The target is tRNA(adenine(34)) deaminase: MDKFMQAAIDQARQGLAAGGIPIGSVLVKDGQIVGVGHNRRVQDGDPITHAEIDCLRRAGRIGSYRGTTLYSTLMPCYLCAGAVVQFGIKRVLAGESQTFSGAREFMEHHGVEVIDLNLSECQTMMREFIAQKPELWYEDIGQL

The starting binder is an antibody Fv: VH: EVQLVESGGGLVQPGGSLRLSCAASGLLLSTRPSRWVRQAPGKGLEWVSLILVAGNTGYADSVKGRFIISRHNSKNILYLQMNSLRAEDTAVYFCARALLTGTLGVWGQGTAVTVSA VL: DIQLTQSPSFLSASVGDRVTITCRASQGVDIVLAWYQQKPGRAPKLLIYAAAKLESGVPSRFSGSGSGTVFTLTISSLQPEDFATYYCQQLFENPYTFGQGTKLEIK

The predicted pose of the binder on its target:
């Protein structure tokens, strides 16, 4: 595993170690990581700070998002996909979408190139979490 | 049951034009990216052009300004308009459709283009 | 653009042999690399995606490995139907370029 998706996985595991949902993201511009983040629902009591939102917040005001690539361990939901489209992020790589199909079509219909790497590590990490804390997962996706 | 069929190839003089067509059945071209890939006689695969789900396009430097990719969603046909053709454009042209992984999982059998004086 | 260089360009081998083909990228492409098989007069067929993941329906004798700049395709025991040309492709950044190909012929 090279540096960018691995960095997203590392963020997911940091979130998990702190008791949260193991979803991580990184933002890459010109071959450099400019932001990292993980889901903060549990850690901060913040239901809208998903990994991608945390990543964009921690990247800060970088000017233009054009030419950036967003890596996420899980296919972005509609909340995060809205941020992707709004800021003109044109490329998204997802670690997996087997545990959550996300908002792929929404992003694609707005000109985003979406690639699903279908990684077993990302799938296993989410499946193990859901098996252990299913109610927390269903809360995060609005399906209690 | 999924099929891509290219047509429109042939012999053309340098400076001429051709339009290639790729008719799809068993899948909708509008739901995933499509690409044109070419292969010169005895040579390797060369990326030519792409069209994304929303219709935004990209081209190899060697064909920019000369080739135009387009997609007719209701007819389920992908096109490649080739203008100002050169001898080095001689190749078999394949249409292909991306899988969810971005890789090219569905290919046509190709249509031959020969550019010769 | 990212250039992919395959080695060897040409390989002669016998049925039952183990074969390894290398793809080298001019810059890091993470694991975003695919392998294709092409037989003469035919369209390419996807074998491997994400450097090491086997496409559905591809025999288990095919395997991929690598990350960053160096990748390998291995065929553990060649079968008569494996004599073909093999291409790597990076999907790290557009344009999604191909390697020049490795032709595998029967000895």
């Amino acid at each position: 595993m090279d540096k960018f998706m691995q960095a997203a996985i590392d963020q997911a595991r940091q979130g998990l170690a702190a008791g949260g949902i193991p979803i991580g993201s990184v933002l890459v511009k010109d071959g450099q990581i400019v932001g990292v983040g993980h889901n903060r629902r549990v850690q901060d009591g913040d239901p809208i700070t998903h990994a991608e939102i945390d990543c964009l917040r921690r990247a800060g005001r970088i000017g233009s998002y054009r030419g950036t690539t967003l890596y996420s361990t899980l296919m972005p939901c509609y909340l995060c996909a809205g941020a992707v489209v709004q800021f003109g992020i044109k490329r998204v790589l997802a670690g997996e979408s087997q545990t959550f199909s996300g908002a792929r079509e929404f992003m694609e219909h707005h000109g985003v190139e979406v690639i699903d790497l279908n990684l077993s590590e990302c799938q296993t990490m989410m499946r193990e979490f859901i098996a252990q804390k299913p109610e927390l997962w269903y809360e995060d996706i609005g399906q209690l | 049951e999924v099929q891509l069929v290219e047509s429109g190839g042939g012999l053309v003089q340098p400076g001429g034009s051709l339009r290639l067509s790729c008719a799809a059945s068993g899948l909708l071209l509008s739901t995933r990216p499509s690409r044109w890939v070419r292969q010169a006689p005895g040579k390797g695969l060369e990326w030519v052009s792409l069209i994304l789900v929303a219709g935004n396009t990209g081209y190899a430097d060697s064909v920019k300004g000369r080739f135009i990719i387009s997609r007719h969603n209701s007819k389920n046909i992908l096109y490649l308009q080739m203008n100002s053709l050169r001898a080095e454009d001689t190749a078999v042209y394949f249409c292909a459709r991306a899988l969810l992984t971005g890789t090219l999982g569905v290919w046509g059998q190709g249509t031959a283009v020969t550019v010769s004086a | 653009d990212i250039q992919l260089t395959q080695s060897p360009s040409f390989l002669s081998a016998s049925v039952g042999d183990r074969v390894t083909i290398t793809c080298r990228a001019s810059q890091g492409v993470d694991i975003v690399l695919a392998w294709y098989q092409q037989k003469p007069g035919r369209a390419p067929k996807l074998l491997i995606y994400a450097a090491a993941k086997l496409e559905s329906g591809v025999p288990s004798r095919f395997s991929g490995s690598g990350s960053g700049t160096v990748f390998t395709l291995t065929i553990s025991s060649l079968q008569p139907e494996d004599f073909a040309t093999y291409y790597c492709q990076q999907l790290f950044e557009n344009p999604y370029t191909f390697g020049q190909g490795t032709k595998l012929e029967i000895k």

Residues are numbered sequentially along each chain, not by an antibody scheme. The site centres on the target's strand from E113 to D116, with R91 and L93 on a neighbouring strand. Around these lie the helix carrying R104, E108 and H109, the loop from L117 to L119, and the N-terminal stretch from D2 to M5.

All structures and outcomes here come from a model's predictions, with nothing measured in the lab. Each variant is compared with its parent, the best design up to that point.

What does heavy-chain A54Y do in CDR-H2? The variant is expected to be a far weaker binder. The alanine rests against the target's H109, whereas with tyrosine the model cannot settle on a placement for the antibody. A phenol ring is probably too bulky to fit beside the end of that helix.

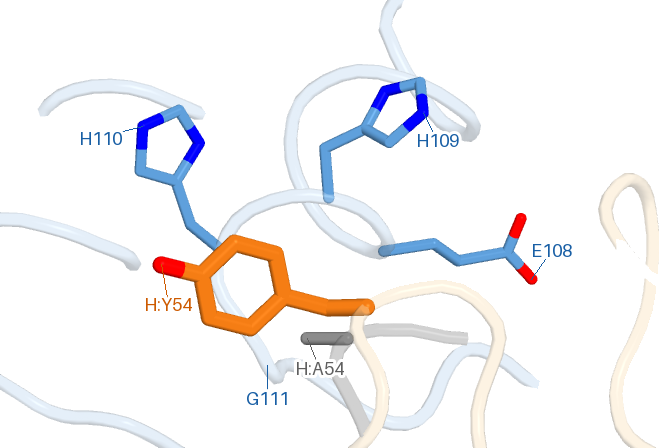
Heavy-chain A54Y near the target's E108, H109, H110 and G111, with the old side chain gray, the new one orange and target residues blue. Here and below, any dashes link polar atoms that lie close in one sampled model; the discussion ignores those that don't recur across predictions.

How does light-chain D30E, in CDR-L1, fare? By the model, it is much less likely to bind. The aspartate lies against the target's D2 and hydrogen-bonds with it through backbone, despite their like charges. Glutamate yields no reliable complex to inspect. Since the charge is unchanged, the extra methylene is the likely problem.

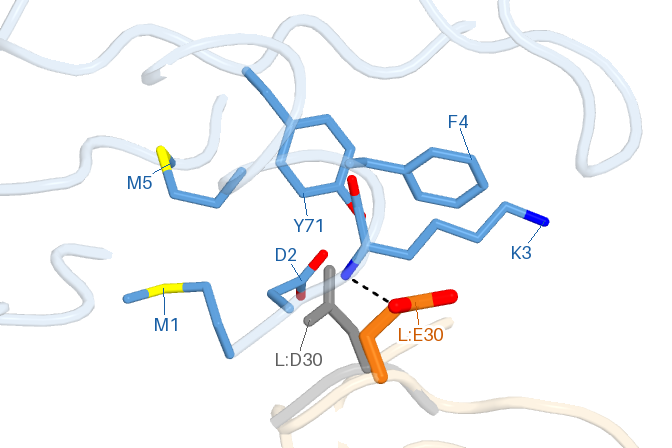
Light-chain D30E beside the target's M1 to M5 and Y71.

What follows from light-chain L91A in CDR-L3? A much weaker binder is expected. The leucine's backbone hydrogen-bonds to the target's R91, and with alanine the binding arrangement becomes uncertain. Alanine has the same backbone, so that bond does not explain the loss. The larger side chain may support the loop or fill space at the interface.

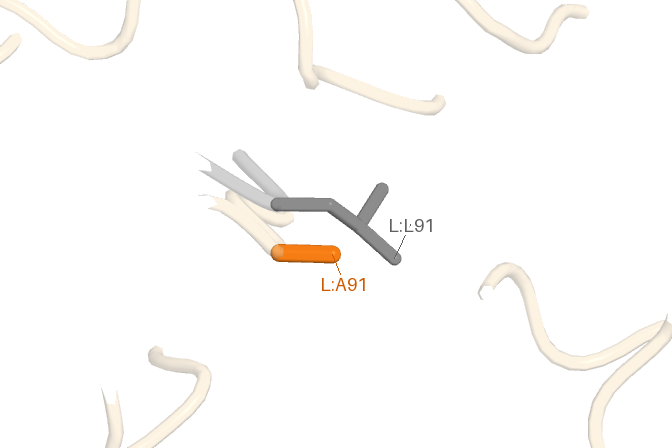
Light-chain L91A, with no target residue close enough to be drawn.

Does light-chain E93D, in the same loop, make a difference? The variant is about as likely to bind as the parent, by the model. Either acid only grazes the target's R91, so shortening it plausibly costs little. Elsewhere, light-chain D30 moves its charge away from the target's D2 and bonds to the backbone of F4 and M5, with no net benefit.

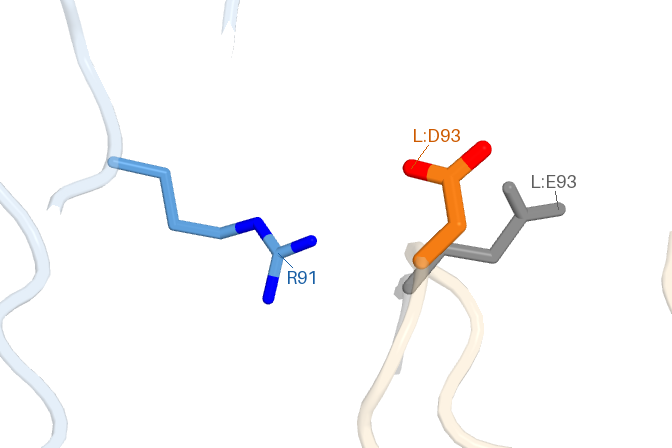
Light-chain E93D next to the target's R91.

What about heavy-chain L100V in CDR-H3? Predicted binding is essentially unchanged. Like leucine, valine leans on the target's R104 and uses its backbone to hydrogen-bond with R104 and the backbone of D116. Those bonds appear to survive a smaller hydrophobic side chain. Light-chain D30 shifts as it did in the previous variant.

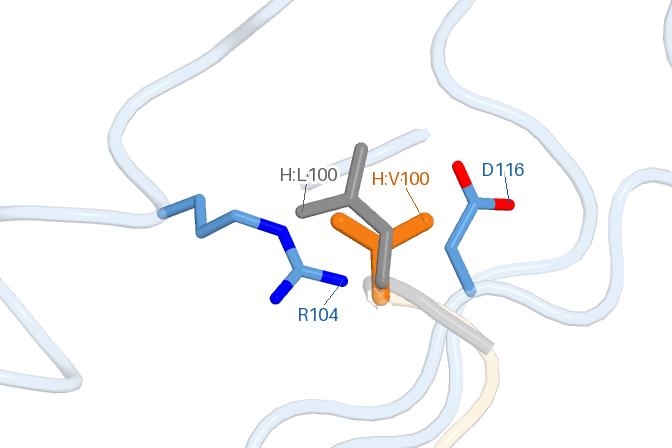
Heavy-chain L100V with the target's R104 and D116.

What happens with light-chain K53N in CDR-L2? This variant is expected to be a stronger binder, and it becomes the parent. The lysine lay against the target's N118 and hydrogen-bonded to its backbone and to S120, while asparagine only brushes L117, N118 and L119. Light-chain D30 gains a bond to the target's F4 backbone, but it also did so in variants that brought no benefit. The contacts therefore leave the gain unexplained, though a short, neutral side chain may be easier to accommodate than a long, charged one.

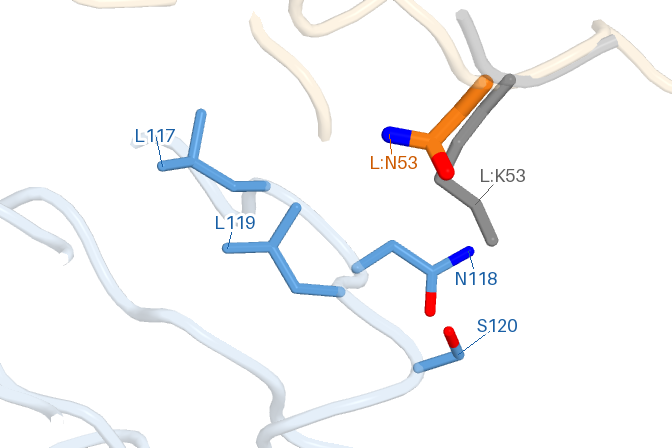
Light-chain K53N beside the target's L117, N118, L119 and S120.

How does heavy-chain A54N compare with this parent? It is less likely to bind, by the model. Here the alanine only skims the target's E108 to G111, and asparagine presses against H109 and G111. The added contact brings no new hydrogen bond and may amount to crowding, as suspected for tyrosine.

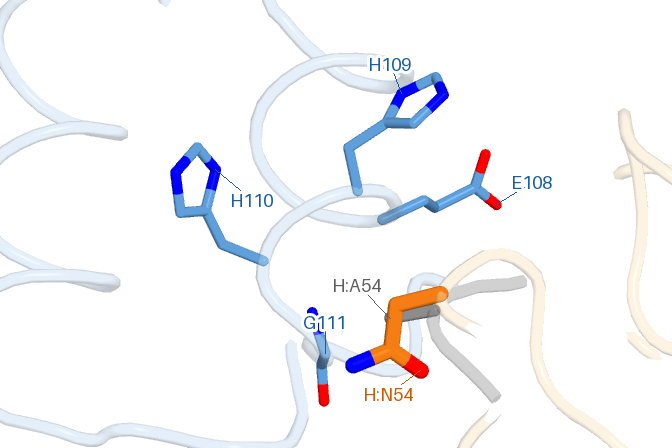
Heavy-chain A54N near the target's E108 to G111.

What does light-chain L91Y do? The model makes it more likely to bind, so it is carried forward along with light-chain K53N. Tyrosine keeps the backbone bond to the target's R91 and also reaches I115. Light-chain Y96 now lies against the target's R91, and light-chain N53 bonds to the target's N118 backbone. Together with the alanine result, this suggests a space that rewards a large side chain able to cover the hydrophobic I115.

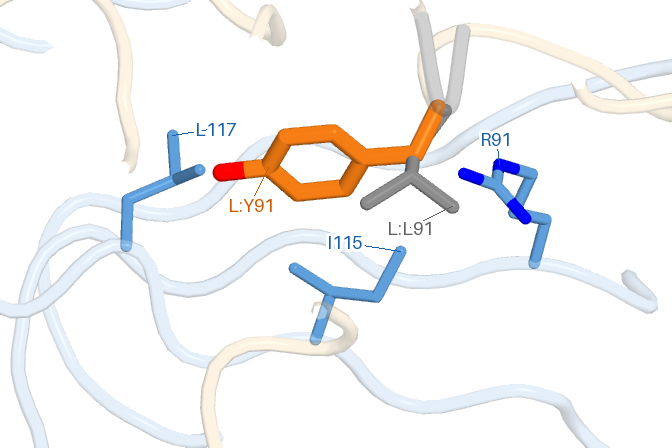
Light-chain L91Y among the target's R91, I115 and L117.

How does light-chain D30Y turn out? It is expected to be a far weaker binder. In this parent, the aspartate touches the target's D2 and F4 and hydrogen-bonds to the backbone of F4 and M5. Tyrosine touches D2 and M5 but makes neither bond. Light-chain I31 also leaves the target's L119, and light-chain N53 loses its bond to N118. A short carboxylate suits the exposed backbone amides at the start of a helix, which could explain why neither tyrosine nor the longer glutamate can stand in.

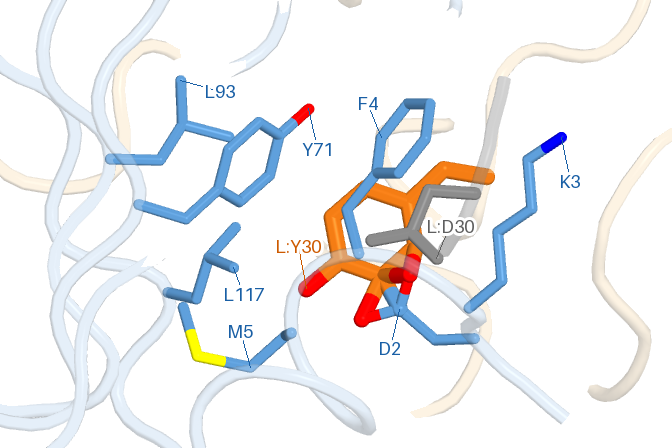
Light-chain D30Y with the target's D2 to M5, Y71, L93 and L117.

What is the effect of heavy-chain T101I in CDR-H3? Binding becomes much less likely, by the model. The threonine makes only glancing contact with the target's I115, D116 and N118, yet isoleucine leaves the antibody without a dependable docking position. The contacts give no clear reason. Extra bulk or the missing hydroxyl may disturb the backbone bonds of neighbouring heavy-chain L100.

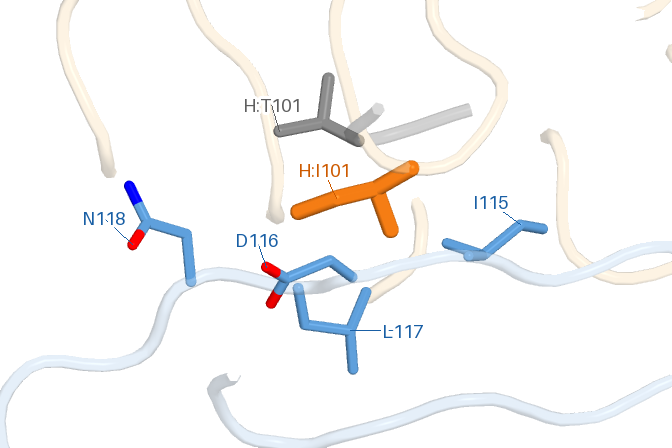
Heavy-chain T101I, laid onto the parent's pose, near the target's I115 to N118.

What comes of heavy-chain A54T? The model expects a much weaker binder. Contact moves from the target's H109 to H110 and G111. Heavy-chain L52 comes off the target's E113, and heavy-chain N56 loses its bond to the G111 backbone. The branched side chain seems to displace CDR-H2, and the three substitutions together suggest little room for more than alanine's methyl group.

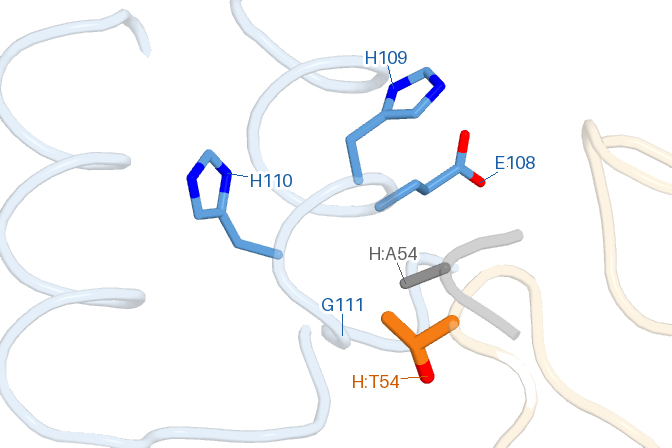
Heavy-chain A54T near the target's E108 to G111.

How does heavy-chain L52H, also in CDR-H2, fare? It is far less likely to bind, by the model. Histidine still sits against the target's E113, as leucine did, and heavy-chain V53 gains contact with the target's H109. However, heavy-chain N56 and light-chain N53 lose their bonds to the target's backbone, and light-chain Y96 no longer lies against the target's R91. The flat, polar ring may shift how both chains sit.

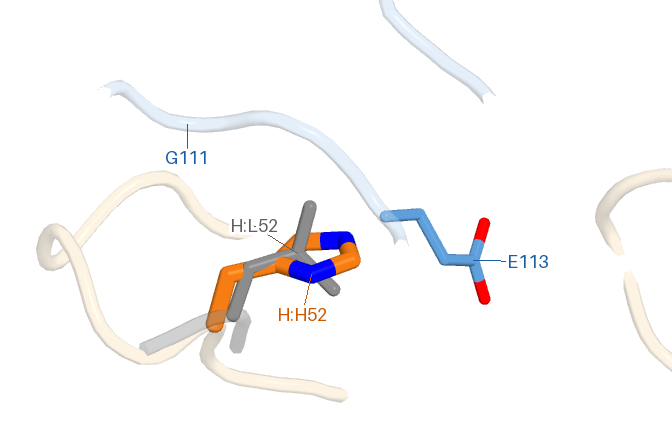
Heavy-chain L52H with the target's G111 and E113.

What does the framework edit light-chain Y49R do? A weaker binder is predicted. Tyrosine both contacts the target's N118 and hydrogen-bonds to it, while arginine keeps only the contact. Light-chain N53 loses its bond to the same target residue. The rigid ring probably positions a polar group there better than a flexible arginine can.

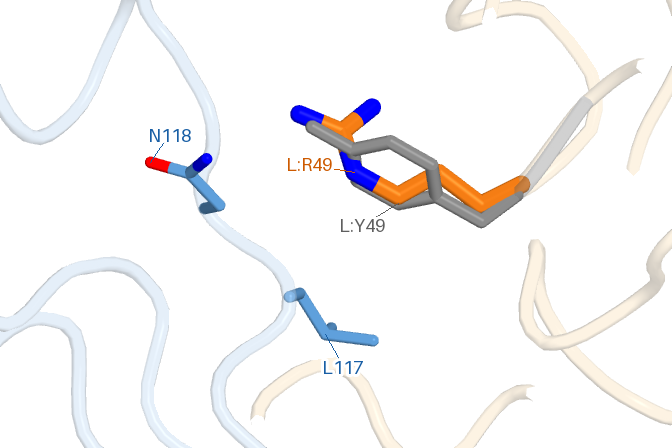
Light-chain Y49R beside the target's L117 and N118.

Does light-chain N94T, in CDR-L3, matter? It is expected to bind about as well as the parent. The asparagine's hydrogen bond to the target's E113 disappears, threonine makes no lasting contact, and light-chain Y96 eases off the target's R91. The lost bond may be dispensable because heavy-chain R35 and light-chain Y96 still engage the target's E113.

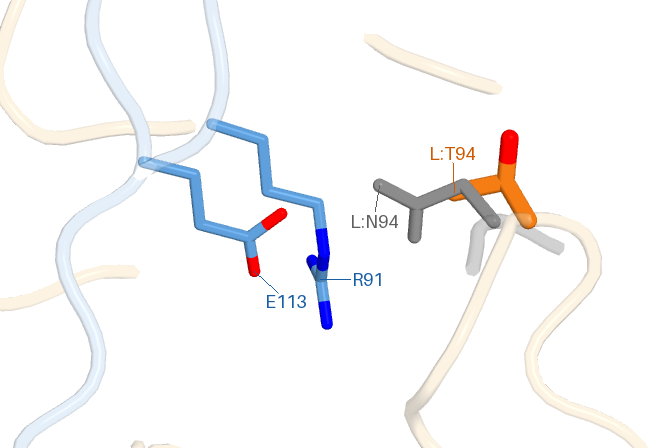
Light-chain N94T near the target's R91 and E113.

What happens with light-chain A50E in CDR-L2? The variant is much less likely to bind, by the model. Alanine lightly touches the target's L117 and L119, and with glutamate no trustworthy complex emerges. A larger, charged group probably fits poorly against these leucines.

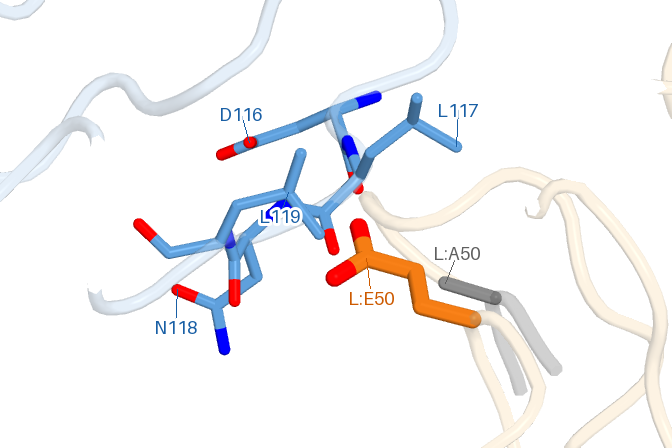
Light-chain A50E, laid onto the parent's pose, beside the target's D116 to L119.

The best design overall carries light-chain K53N/L91Y. It has a confidently modelled interface and is expected to be a far stronger binder than the start.

Its sequence is: VH: EVQLVESGGGLVQPGGSLRLSCAASGLLLSTRPSRWVRQAPGKGLEWVSLILVAGNTGYADSVKGRFIISRHNSKNILYLQMNSLRAEDTAVYFCARALLTGTLGVWGQGTAVTVSA VL: DIQLTQSPSFLSASVGDRVTITCRASQGVDIVLAWYQQKPGRAPKLLIYAAANLESGVPSRFSGSGSGTVFTLTISSLQPEDFATYYCQQYFENPYTFGQGTKLEIK

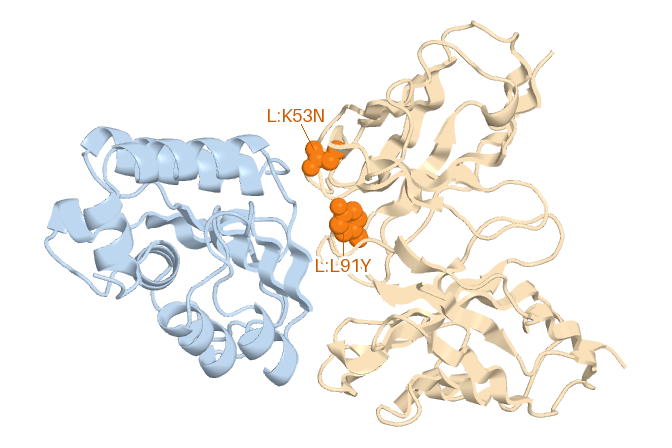
The whole final complex, with the target pale blue, the binder pale orange and the side chains that differ from the start as orange spheres.

The predictions favor a binder that grips the target's exposed strands with both chains. The target's E113 takes a salt bridge from heavy-chain R35, a hydrogen bond from light-chain Y96 and hydrophobic contact from heavy-chain L52. The target's R91 bonds to light-chain Y96 and to the backbone of light-chain Y91 and F92, with a large aromatic preferred at light-chain 91 to reach I115. Heavy-chain 100 meets the target's R104 and D116 largely through backbone, and either leucine or valine serves.

At the edges, the model prefers aspartate at light-chain 30 for the target's F4 and M5 backbone, and tyrosine at light-chain 49 and asparagine at light-chain 53 for the N118 loop. Light-chain 93 and 94 tolerate the conservative edits tried. The predictions argue against enlarging the alanines at heavy-chain 54 and light-chain 50, shrinking light-chain 91, lengthening light-chain 30, or using histidine at heavy-chain 52 or isoleucine at heavy-chain 101. A residue that only grazes this target may still have little room to change.